Substitutions in a minibinder against a bacterial YbaK domain protein

The target was a bacterial YbaK/aminoacyl-tRNA synthetase-associated domain-containing protein.

Target sequence: MDWKLDETRHTGRPGDSQGRSPAEMACYDFLDRLGVSYGRVDHSPAFHIETCHQVEAVLEAPIAKNLFLCNRQKTQFYLLLLEGDKVFKTKHLSAQLGCSRLSFAGEEDLARLLGVQPGSASLLCLLQDPGCAVQLVLDRPLLRQAYLGLHPCQNTSTLRIAMGDVLERVIPALGHRPLLVDLPEDPL

Starting binder sequence: RRLYLIVYDYATGEYQIIYVDEDDVDDNGDVLVPVNGFDILVNVRTDRVRAPADHPPIPVRVRTIYE

Every structure and every effect on binding described here was predicted by computation, not measured.

1. The first variant combined N36D and H55Q, which improved predicted binding over the starting design. In a binder loop, H55 had only grazed target P118 and G119, whereas Q55 made a backbone-to-backbone hydrogen bond with G119. Binder P56 also gained packing against target A46, while loop position 36 stayed at the fringe of the interface, near target I49. Glutamine may have let its loop settle closer to the target, but neither substitution was tested alone. Both were kept, and this variant became the template, the design on which further substitutions were made.

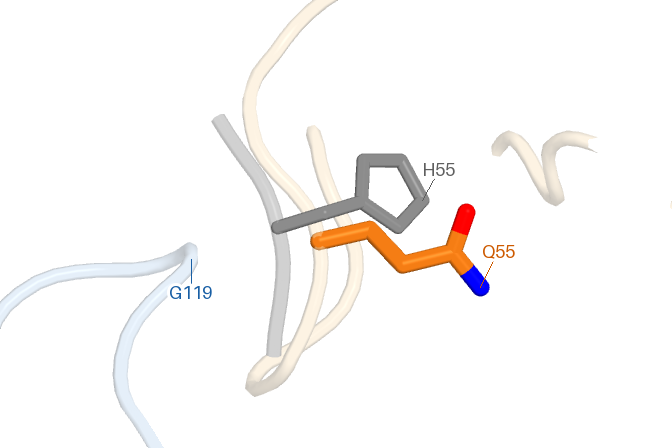
H55Q beside target G119, with the old side chain in gray, the new one in orange and the target in blue. Here and below, any dashes link polar atoms that lie close in one sampled model; the text goes by what most predictions agree on, which may be fewer bonds.

2. By the model's reckoning, the variant with I6T and F38M was a stronger binder than the template. In the binder's fourth strand, F38 had lain against target A46, F47, H48, I49 and C52. M38 retained all of these except A46, which binder P56 also ceased to contact. Position 6, in the first strand, had no stable contact with the target before or after. Flexible methionine may have fitted the patch better than a rigid ring, although a contribution from I6T could not be excluded. Both were carried forward.

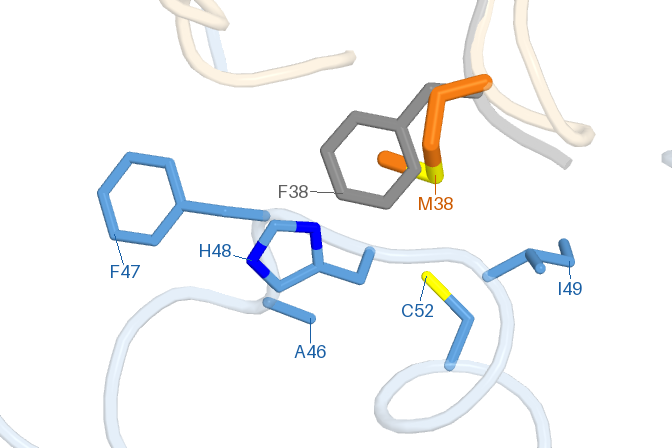
F38M with target A46, F47, H48, I49 and C52.

3. With D24I and L32M, predicted binding went down. Binder loop residue D24 had formed salt bridges with target K89 and K91. I24 rested against both lysines and kept the backbone hydrogen bond to target R101, but could not pair with their charges. Binder D23 picked up a salt bridge to K91. In the third strand, M32 touched target L67, F88 and F104, just as L32 had. Lost charge pairing seemed the likelier cause, though the two substitutions were not separated. The template was unchanged.

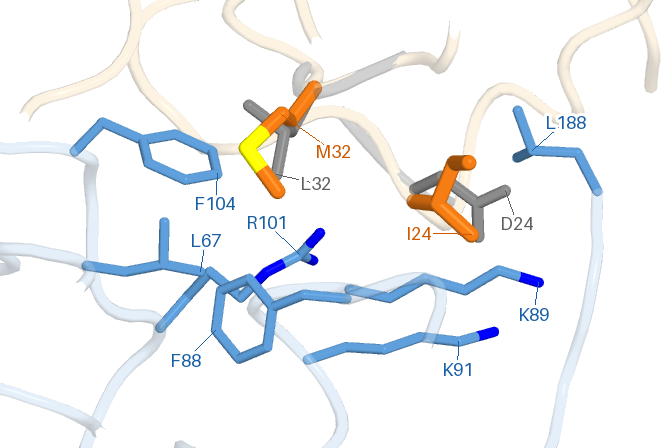
D24I and L32M with target L67, F88, K89, K91, R101 and F104.

4. With I18Q and D26N in place, the binder was expected to bind far worse than the template. I18, in the second strand, had only brushed target L188, while loop residue D26 had packed against target S103 and hydrogen-bonded to the backbone of F104. The variant could not be placed reliably on the target, so its contacts were unknown. A charged carboxylate generally accepts hydrogen bonds more strongly than an amide, which might have mattered at position 26, but a polar residue at 18 could also have disturbed the fold. Neither was kept.

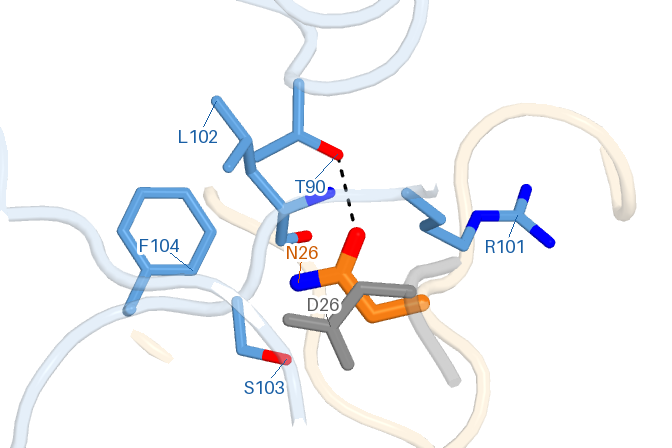
D26N with target T90, R101, L102, S103 and F104.

5. Per the model, binding after M38V and A53K moved sharply downward relative to the template. Binder loop residue A53 had sat against target L110, with its backbone hydrogen-bonded to those of target G119, S120 and A121. Binder M38 had covered target F47, H48, I49 and C52. No trustworthy complex emerged for the variant. Lysine may have been too long for the close quarters around position 53, and valine too short to stand in for methionine. Either could have explained the drop, and both were discarded.

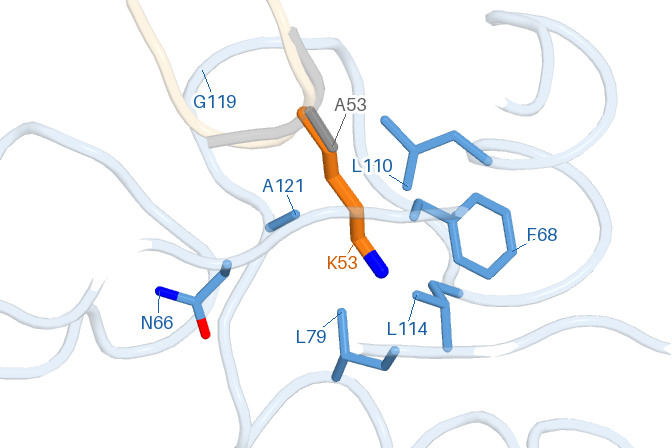
A53K, with the variant laid onto the template's pose, among target N66, F68, L110, G119 and A121.

6. From what the model said, D26E likely diminished binding by a large margin. In the template, D26 had met target S103 and the backbone of F104, but the variant had no dependable binding arrangement to compare. Glutamate preserved the charge and added just one methylene, so negative charge alone was evidently not enough. The result suggested that this loop needed the short reach of aspartate, and D26 was retained.

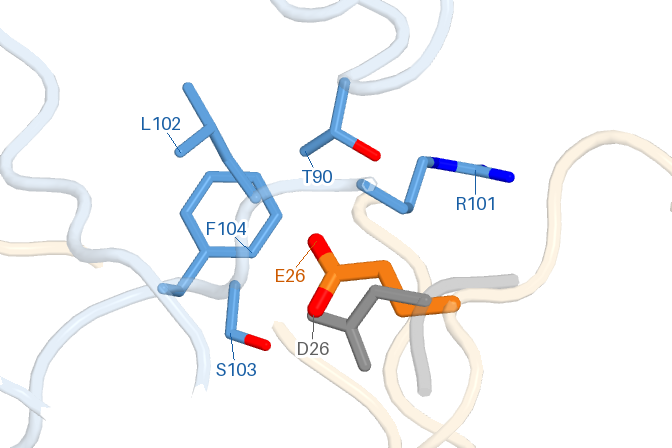
D26E with target T90, R101, L102, S103 and F104.

7. Next came Q55Y, which worsened predicted binding. Both glutamine and tyrosine made the backbone hydrogen bond to target G119, so the contacts did not explain the loss. A bulky aromatic ring may have been harder to accommodate in this loop, an idea compatible with the earlier result for the variant that replaced H55. The template kept Q55.

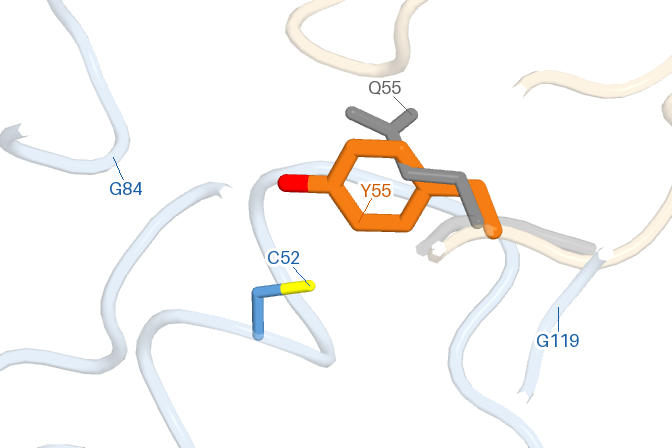
Q55Y with target C52, G84 and G119.

8. The P56S variant was, by the model's reckoning, a weaker binder than the template. Loop residue P56 had packed against target F47. Serine preserved that contact and added a hydrogen bond to target N155. Because proline restricts the backbone, its removal may have loosened the loop that met the target around G119, at a cost the new bond did not repay. The substitution was dropped.

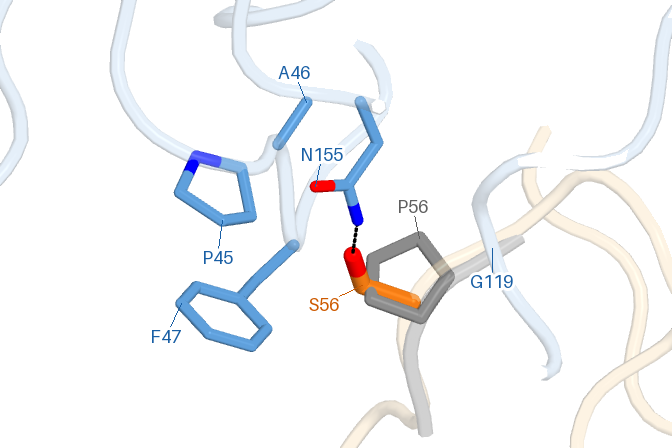
P56S with target P45, A46, F47, G119 and N155.

9. With Y19P, computed binding went up. Y19, in the binder's second strand, had made no lasting contact with the target, and P19 only skimmed target L188. So marginal a contact did not account for the gain. Proline lacks a backbone NH and often disrupts strands, but here it may have favored a useful local shape. Y19P joined the template.

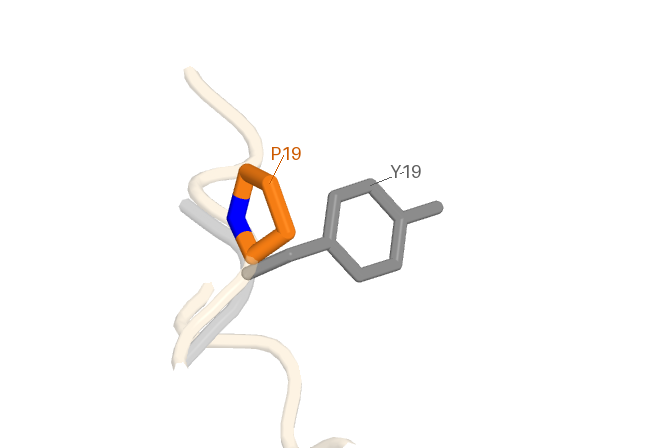
Y19P on the binder, with no target residue close enough to be drawn.

10. Once A53N and Q55S were in place, the binder was predicted to bind much worse. N53 kept the backbone hydrogen bonds to target G119, S120 and A121, but lay against target L67, F68 and A121 instead of L110. S55 made a backbone hydrogen bond to G119, which Q55 only lightly touched in this template. Elsewhere, binder N28 lost its hydrogen bond to target S103, and binder P34 lost its packing against target L188. The larger residue at 53 may have shifted the binder enough to disturb these other contacts, though Q55S could have shared the blame. Neither was carried forward.

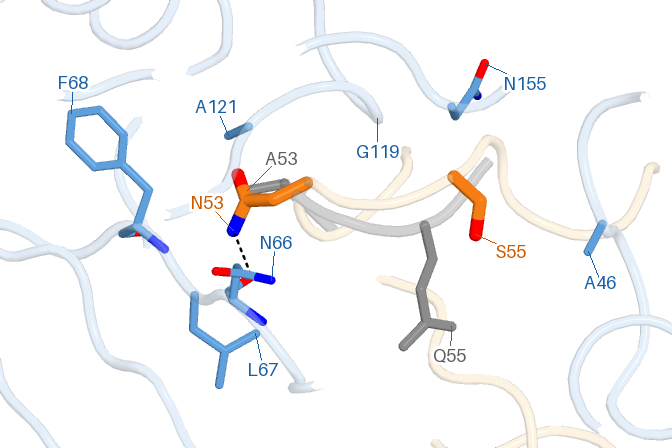
A53N and Q55S with target N66, L67, F68, G119 and A121.

11. After D54F, modelled binding moved downward from that of the template. Binder loop residue D54 had packed against target K65 and N66 and hydrogen-bonded to the backbone of N66. Phenylalanine extended the packing to target L67 but gave up that hydrogen bond, and the bond between binder N28 and target S103 disappeared too. Extra nonpolar contact was apparently a poor exchange for a small acceptor next to a backbone group and a lysine. D54 stayed.

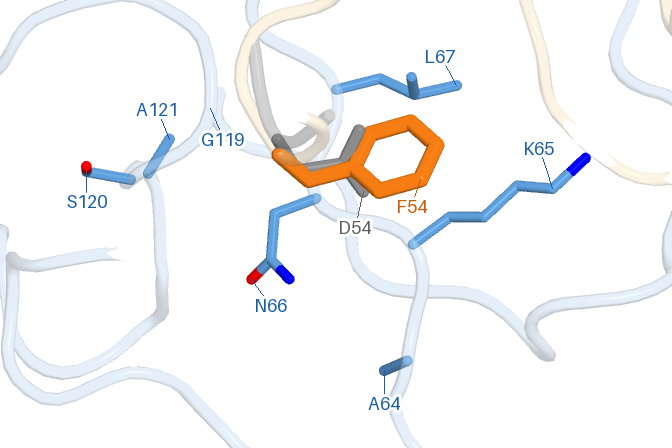
D54F with target K65, N66, L67 and nearby residues.

12. According to the model, A53S likely had little or no effect on binding. Serine preserved alanine's contact with target L110 and its backbone bonds to target G119, S120 and A121, and added hydrogen bonds to the backbones of target N66 and F68. These may have merely offset the cost of stripping water from the hydroxyl. Set beside the lysine and asparagine variants, each of which carried a second substitution, the result suggested that small size mattered here. The template kept A53.

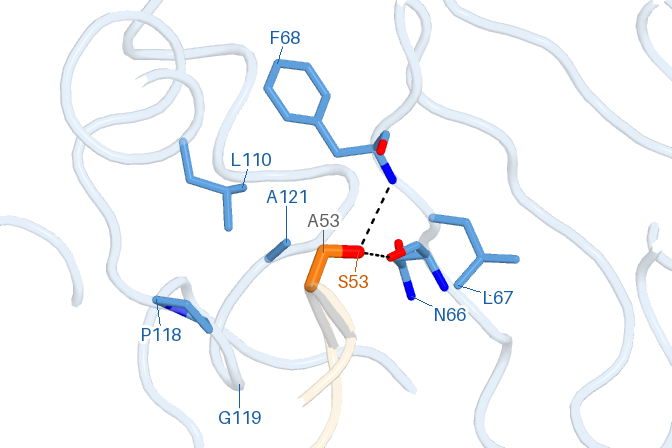
A53S with target N66, F68, L110, G119 and A121.

13. The following variant carried I58Q, which improved predicted binding. In a binder loop, I58 had leaned on target F47, whereas Q58 hydrogen-bonded to the backbone of that residue. Binder M38 and P56 already supplied packing at F47, so a polar partner for its backbone may have been worth more than another nonpolar neighbor. The gain came even though binder D24 now lay near the like charge of target D186. I58Q entered the template.

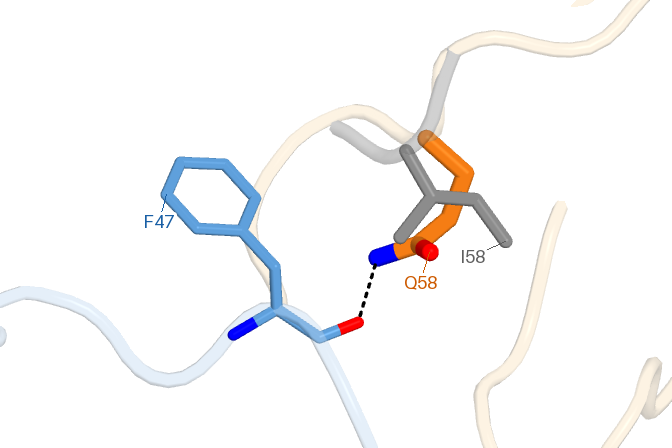
I58Q beside target F47.

14. The model rated the D30N variant a weaker binder than the template. Position 30, in the third strand, made only glancing contact with target F104 as either residue, and the differences appeared elsewhere. Binder D27 lost its packing against target R101, and binder N28 its hydrogen bond to target S103. Meanwhile, binder D26 regained a bond to the backbone of target F104, and binder D24 was no longer near target D186. Removing the charge may have rearranged the preceding loop, unfavorably on balance. D30 was retained.

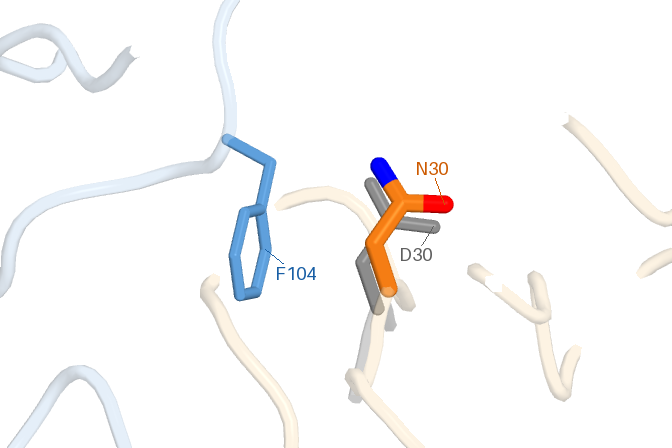
D30N beside target F104.

15. With Y10L, A11E and I65T together, predicted binding rose. Binder loop positions 10 and 11 and sixth-strand position 65 had no persistent contact with the target before or after. The only change noted at the interface was that binder D24 no longer sat close to target D186. That may have eased repulsion, but it had also occurred with D30N, so the contacts left the gain largely unexplained. All three substitutions were kept, with none individually credited.

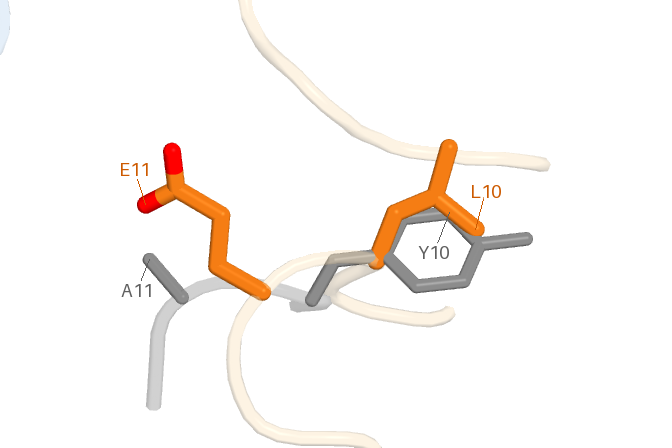
Y10L and A11E on the binder, with no target residue close enough to be drawn.

Variant 15 was the best design overall. It carried I6T, Y10L, A11E, Y19P, N36D, F38M, H55Q, I58Q and I65T, had a confidently modelled interface, and was predicted to bind far better than the starting design.

Final binder sequence: RRLYLTVYDLETGEYQIIPVDEDDVDDNGDVLVPVDGMDILVNVRTDRVRAPADQPPQPVRVRTTYE

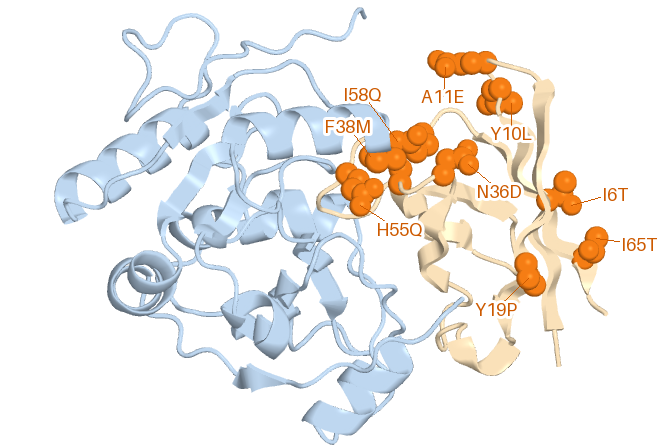
The whole final complex, with the target in pale blue, the binder in pale orange and the side chains that differ from the start as orange spheres.

Against this target, the predictions favored a binder loop that paired its backbone with target G119, S120 and A121. That loop did best with a small residue at 53 (alanine or serine), aspartate at 54 for the backbone of target N66, glutamine at 55 and proline at 56. Nearby, the preferred designs had methionine at 38 against target F47, H48, I49 and C52, and glutamine at 58 bonded to the backbone of F47.

The predictions also favored an acidic binder loop, with D24 paired to target K89 and K91, D27 to target R72, and D26 and N28 beside target S103. The N28 hydrogen bond was lost in several variants predicted to be weaker. Binder L32 and L41 provided nonpolar packing at target F104, binder D39 paired with target K65, and binder R50 bonded to the backbone of target A105, although none of these four was tested alone.

The changes to avoid, by these predictions, were lengthening binder D26, neutralizing D30, placing aromatic rings at 54 or 55, and trading P56 for serine. Larger residues at 53 and uncharged ones at 24 or 26 also looked unfavorable, but only on the evidence of paired substitutions. Added contacts did not reliably improve predicted binding, and some gains came from positions that hardly met the target.